Designing a minibinder against a DUF1993 domain-containing protein

This site on a DUF1993 domain-containing protein posed a problem in polar chemistry. Acidic and basic side chains lay close together among exposed loop backbone and a few hydrophobic residues, and any polar group a binder covered would need a partner to replace lost water. All structures and all gains or losses in binding were computed predictions, untested by experiment.

Target sequence: MALSMYDLSVPVFSRGLGQLTHLLEKSLAHARANDIDPATLVDARLAPDMLTLAGQIQRASDASKLSVARIAGITAPSFPDEEKTYDELLARIAKTQDFLATVDRTLIDGQEERPVTIKAREGEAHFTAQRYLLQFALPNFFFHVTTAYDVLRHKGMPIGKMDYLGKF

Starting binder, a helical protein of 84 residues: GDYLAGLTYEQLKKALYEFGQKNPPSAEALYNHMDQAEAEAAAAGLTTEEERLEALQEFAREWFKIHPEYKEDFIAIVRKELAQ

The predicted pose of the binder on its target:
């Protein structure tokens, strides 16, 4: 059985978002048990010119949501970057998964050659939907999920690579 | 004040793109949310240049309300654009 554009996108993003939720929930439980203010995690970053944990979660949300919408040729709901609390960030991940669950396979399968254009610093970047998914969307999504993991780990949360990968 | 006053649609769009180019961590979010705001305006039937300008101005005001640490950098770009 061959892999499809849908199988490489929606369930992959949704599972990755599920692991992001797991990382956040495990870290929150540790923070509460040790009198660590969750706001210090929300605002933490690895470097002054990198996004906070909140920013990484917001980018992972958009990376999955907008990538699927672009490939499917539909308009995604807008989620403004207004989250300030840990619970709001968890809710954003859940809303993102809710949107992904609405996307019918028939909108994505067969769209390998659909033109996708995104705005980049050097101007526009032009892709087929397949090349967009494999070269940009998936790497970008997992960059932000991994960076969120790294921020939490840097702050001393007791998470490991299996919390990122999940059980398989 | 209204730091967006006097800009045309094309000038405001150019200023937003330039801001993103100069602020790499913000660029991904900015460009994605700008595209979404313009798609939403179009879906609402806001298609004249004046209507598109007003929608893009509202996007920019909300963006820099959420990200106030970048507002002065953006205002500097706007001032430079208006001086041309």
């Amino acid at each position: 059985m061959a892999l499809s554009m849908y199988d490489l996108s929606v369930p992959v993003f949704s599972r990755g978002l599920g692991q992001l939720t797991h990382l956040l929930e495990k870290s929150l439980a540790h923070a509460r048990a040790n009198d660590i203010d969750p706001a210090t995690l929300v605002d933490a970053r690895l470097a002054p010119d990198m996004l906070t944990l909140a920013g990484q979660i917001q980018r992972a949300s958009d990376a999955s949501k907008l990538s699927v919408a672009r490939i499917a040729g539909i308009t995604a709901p807008s989620f403004p970057d207004e989250e300030k609390t840990y619970d709001e960030l968890l809710a954003r991940i859940a809303k993102t998964q809710d949107f992904l669950a609405t996307v019918d396979r028939t909108l994505i399968d067969g769209q390998e050659e659909r033109p996708v254009t995104i705005k980049a610093r050097e101007g526009e970047a032009h892709f087929t939907a397949q090349r967009y998914l494999l070269q940009f969307a998936l790497p970008n999504f997992f960059f932000h999920v991994t960076t969120a993991y790294d921020v939490l780990r840097h702050k001393g949360m007791p998470i490991g690579k299996m919390d990122y990968l999940g059980k398989f | 004040g209204d730091y967006l006053a006097g800009l045309t649609y094309e000038q405001l769009k150019k200023a937003l793109y330039e801001f993103g180019q100069k602020n790499p961590p913000s660029a991904e979010a900015l460009y994605n949310h700008m595209d979404q705001a313009e798609a939403e305006a179009a879906a609402a039937g806001l298609t004249t240049e004046e209507e598109r300008l007003e929608a893009l101005q509202e996007f920019a005001r909300e963006w820099f309300k959420i990200h106030p640490e970048y507002k002065e950098d953006f205002i500097a770009i706007v001032r430079k654009e208006l001086a041309q």

Each mutant was made from, and compared with, the best design so far. Residues are the binder's unless assigned to the target.

1. A29→S added a hydroxyl to a helix 2 alanine that rested against target R59. Predicted binding was far stronger, and the substitution was kept. S29 hydrogen-bonded to target D81, while H33 gained a bond to the backbone of target F79 and H67 met target D81. A small donor probably helped secure this target loop.

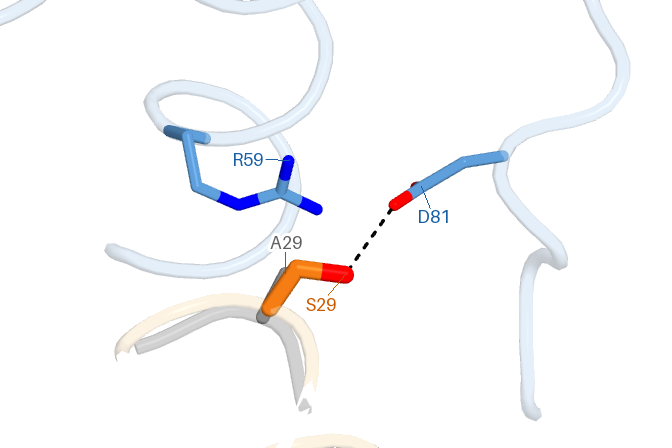
A29→S is shown with target R59 and D81, with the old side chain gray, the new one orange and target residues blue. These views use one predicted model apiece and draw its polar contacts as dashes; the text goes by what most predictions agree on, which may be fewer bonds.

2. E28→D/Q36→W changed two helix 2 residues. E28 had touched target R59 and hydrogen-bonded to target N140 and H144; Q36 had touched target L66 and S78 and bonded to the backbone of target A76 and P77. The mutant ranked far worse and was dropped. It could not be placed reliably on the target. Aspartate's shorter reach, tryptophan's bulk or both may have been responsible.

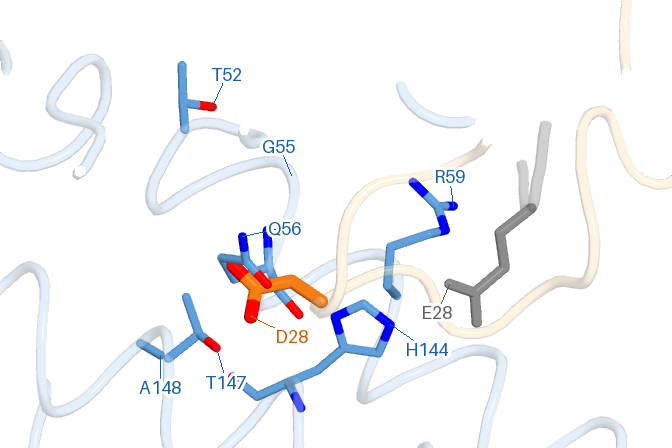
E28→D is overlaid on the earlier design's pose, among target residues including R59, H144 and T147.

3. Y17→E/S29→Q replaced a helix 1 tyrosine lying against target K119 and the serine bonded to target D81. By the model, this mutant was far less likely to bind, and it was set aside. No dependable bound structure emerged. Lost aromatic packing and crowding at position 29 were both plausible causes.

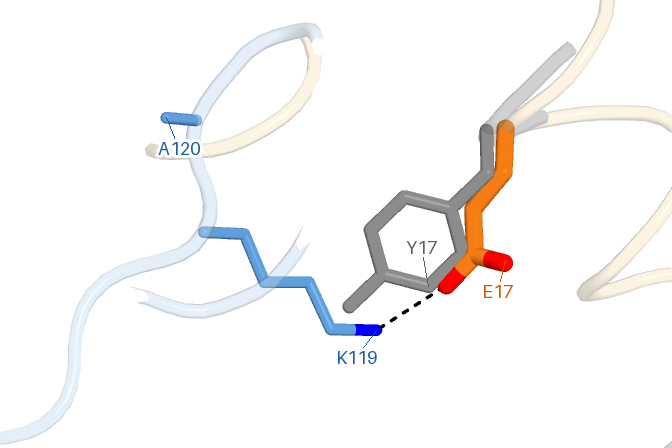
Y17→E is shown beside target K119 and A120.

4. D35→E lengthened a helix 2 acid that formed salt bridges with target R70 and K119. Predicted affinity was higher, and E35 was carried forward. Only the bridge to target R70 remained, so the contacts alone did not explain the gain. The extra methylene may have allowed a more relaxed geometry.

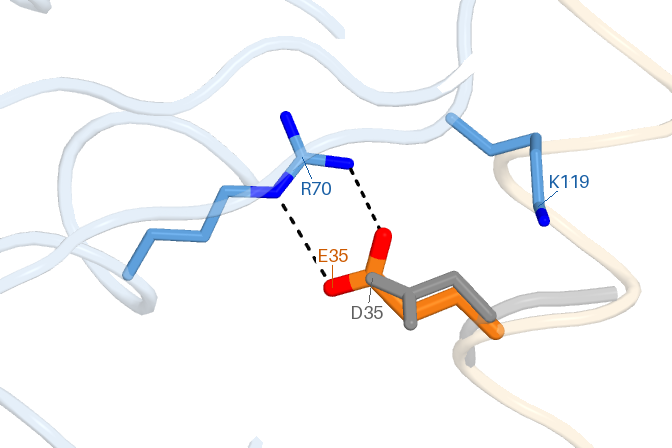
D35→E is shown with target R70 and K119.

5. S29→D/I66→F altered the serine bonded to target D81 and a helix 3 isoleucine touching target D81 and E82. Predicted binding was far weaker, and neither substitution was kept. The binder's placement became uncertain. Repulsion between D29 and target D81 was a likely cause, although the larger phenylalanine could also have interfered.

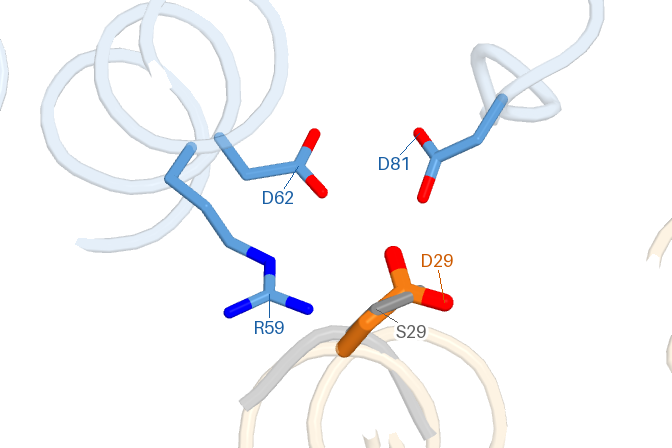
S29→D is shown near target R59, D62 and D81.

6. Q21→R/N32→D introduced two charges. Q21, in helix 1, had hydrogen-bonded with target R121; N32, in helix 2, had touched target L66 and bonded to target R70. Predicted binding was essentially unchanged, so the best design so far stood. R21 only grazed target R121, while D32 formed salt bridges with target R59 and R70 but sat near the acidic target D62. Gains and penalties may have cancelled.

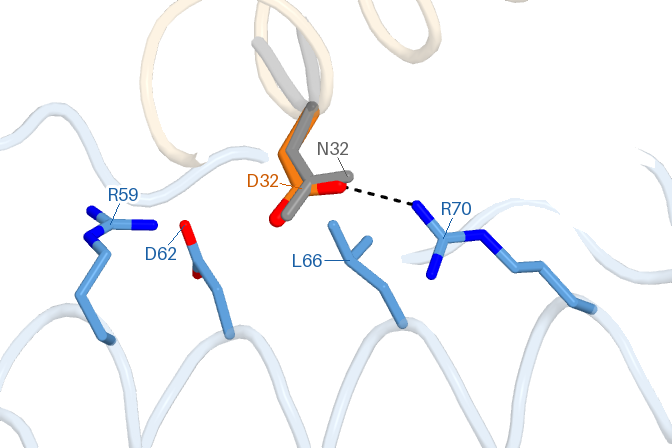
N32→D is shown among target R59, D62, L66 and R70.

7. Y17→W/Y31→D replaced two tyrosines that lay against target K119, with Y31 of helix 2 also touching target A120. The mutant ranked worse and was discarded. Both positions now engaged target R121, W17 through a backbone hydrogen bond and D31 through a salt bridge. These links apparently did not repay the lost packing, though neither substitution could be blamed alone.

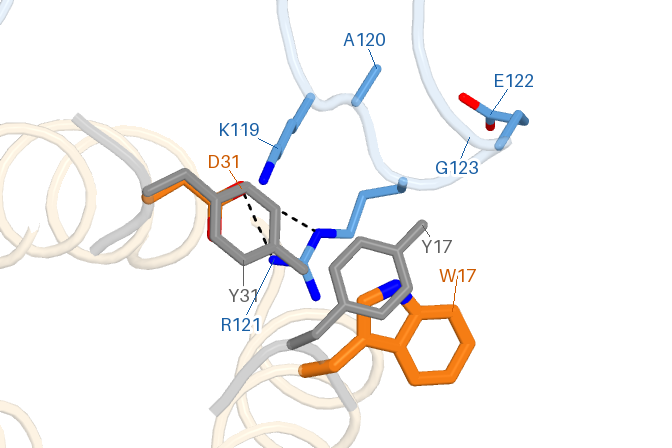
Y17→W/Y31→D is shown along target residues K119 to G123.

8. E28→R reversed the charge of the glutamate that lay against target R59 and bonded to target N140 and H144. Predicted affinity was far lower, so E28 stayed. No convincing complex was obtained. Arginine probably could not accept the same hydrogen bonds, and it would have brought positive charge beside target R59.

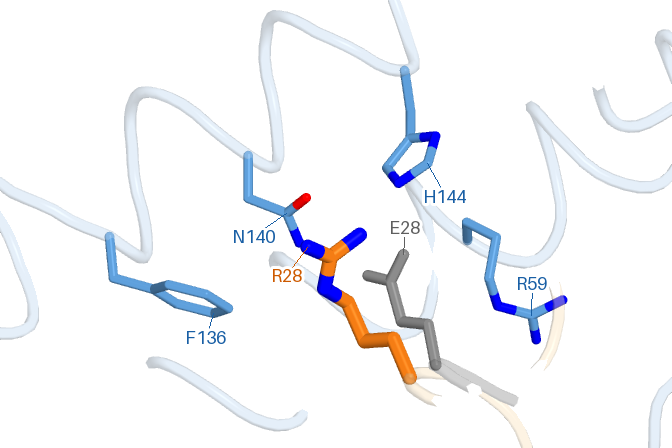
E28→R is overlaid on the earlier design's pose, with target R59, F136, N140 and H144.

9. N32→D, now alone, changed the asparagine that touched target L66 and bonded to target R70. The mutant ranked about the same and was not adopted. D32 still touched target L66 and formed a salt bridge with target R70, perhaps offset by repulsion from target D62. Comparison with mutant 6 suggested that Q21→R had also mattered little.

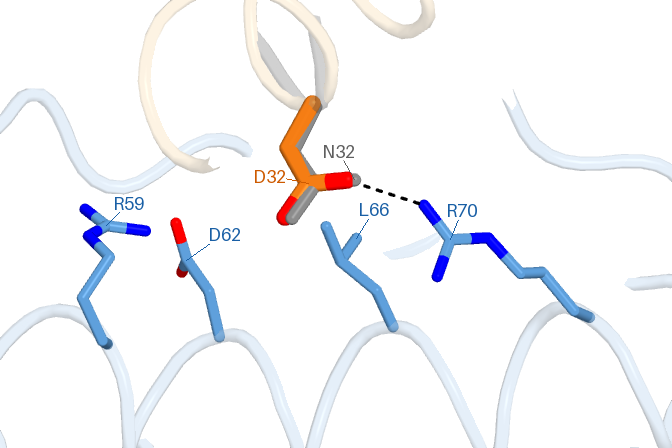
N32→D is shown with target R59, D62, L66 and R70.

10. E28→K/E40→T removed two helix 2 acids, the first bonded to target N140 and H144, the second just brushing target S78. Predicted binding was greatly reduced, and the pair was rejected. The model found no trustworthy bound arrangement. Given mutant 8, charge reversal at position 28 was the likelier cause, though E40→T was not tested alone.

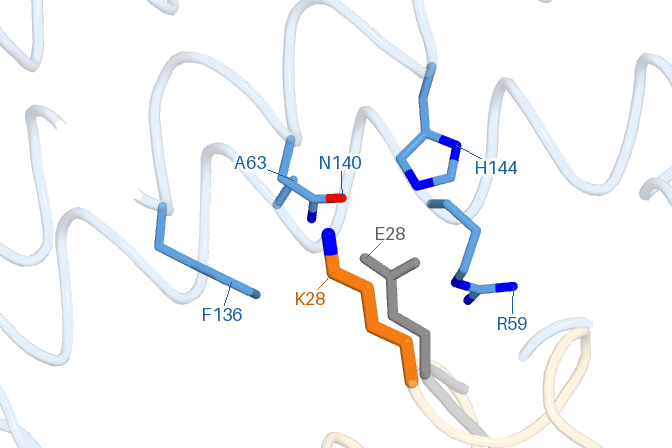
E28→K is overlaid on the earlier design's pose, near target residues including R59, N140 and H144.

11. K13→E/A39→Q changed residues in helices 1 and 2, neither in lasting contact with the target. Predicted binding improved, and both were carried forward. E13 made no stable contact and Q39 only skimmed target T75, but elsewhere P25 met target L51 and M34 met target K119. The cause was unclear; a more negative binder may have suited the nearby basic target residues.

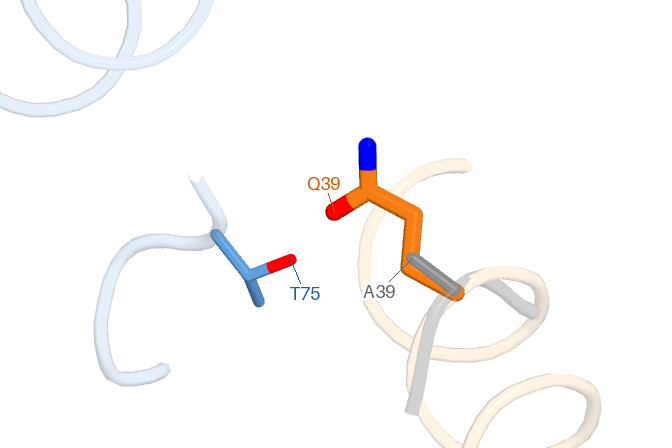
A39→Q is shown beside target T75.

12. K71→A trimmed a helix 4 lysine that had no persistent target contact. Predicted affinity was about the same, and K71 was retained. Alanine also stayed clear of the target, which suggested that removing a positive charge was not useful everywhere.

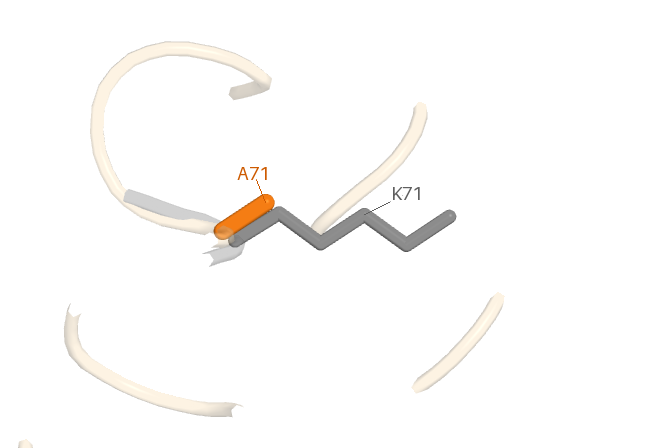
K71→A is shown with no target residue near enough to draw.

13. Q36→V put a short, branched side chain in place of the glutamine that touched target L66 and S78 and bonded to the backbone of target A76 and P77. Predicted binding was weaker, so Q36 stayed. Of those partners, valine reached only target S78. The position seemed to need a slender side chain with a polar tip.

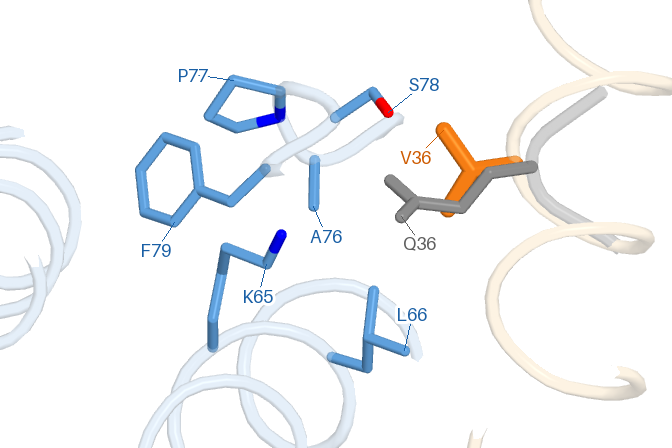
Q36→V is shown with target K65, L66 and A76 to F79.

14. S29→A removed the hydroxyl bonded to target D81, restoring the starting residue. The mutant ranked worse, and serine was kept. A29 again rested on target R59, and H33 lost its bond to the backbone of target F79. New contacts, including a salt bridge from E13 to target K119, apparently did not compensate, supporting the interpretation of mutant 1.

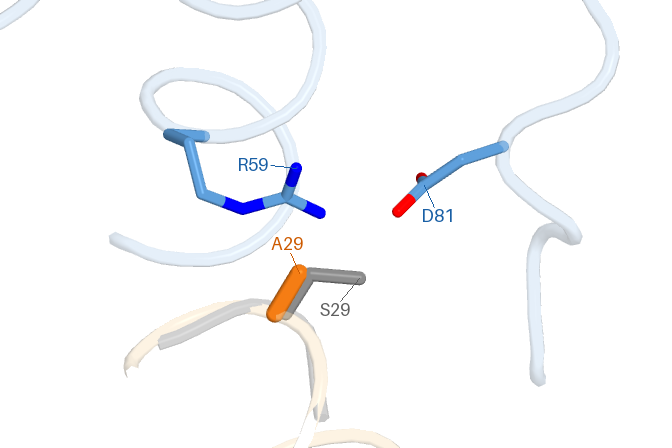
S29→A is shown with target R59 and D81.

15. H33→Q/E35→D changed the helix 2 histidine bonded to the backbone of target F79 and the glutamate that paired with target R70 and touched target K119. Predicted affinity was lower, and neither substitution was kept. Q33 bonded instead to target D62 and D81, while D35 bridged target R70 and K119. Undoing mutant 4 probably contributed, leaving the effect of H33→Q unresolved.

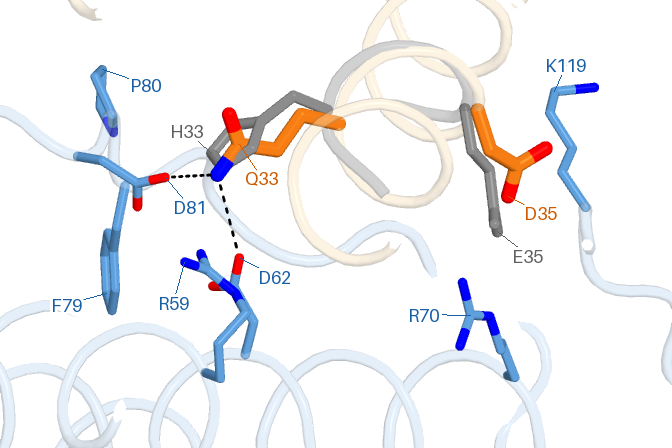
H33→Q/E35→D is shown among target residues including D62, R70, F79, D81 and K119.

The best design overall was mutant 11, which carried K13→E/A29→S/D35→E/A39→Q relative to the start. It ranked far better than the starting binder, and its interface was predicted with confidence.

Final sequence: GDYLAGLTYEQLEKALYEFGQKNPPSAESLYNHMEQAEQEAAAAGLTTEEERLEALQEFAREWFKIHPEYKEDFIAIVRKELAQ

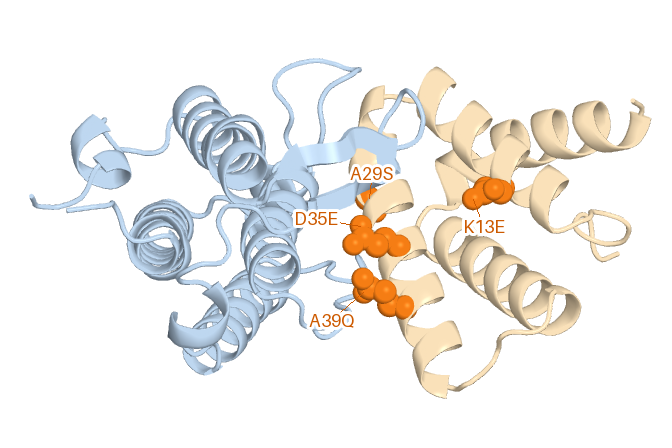
The final complex is shown with the target pale blue, the binder pale orange and side chains that differ from the start as orange spheres.

The predictions favored an interface carried by binder helix 2, with polar side chains matched in length as well as charge. They preferred glutamate at 28 for target R59, N140 and H144, a small hydroxyl at 29 for target D81, glutamate over aspartate at 35 for target R70, and glutamine at 36 for the backbone of target A76 and P77. Position 32 accepted asparagine or aspartate. Support for tyrosines at 17 and 31 against target K119, for H33, and for E13 with Q39 came only from paired substitutions.

The predictions disfavored positive charge at 28, alanine at 29 and valine at 36. Less certainly, they also argued against a shorter acid at 28, a larger or acidic residue at 29, and a bulky aromatic at 36. An added salt bridge was not, by itself, a dependable route to stronger predicted binding.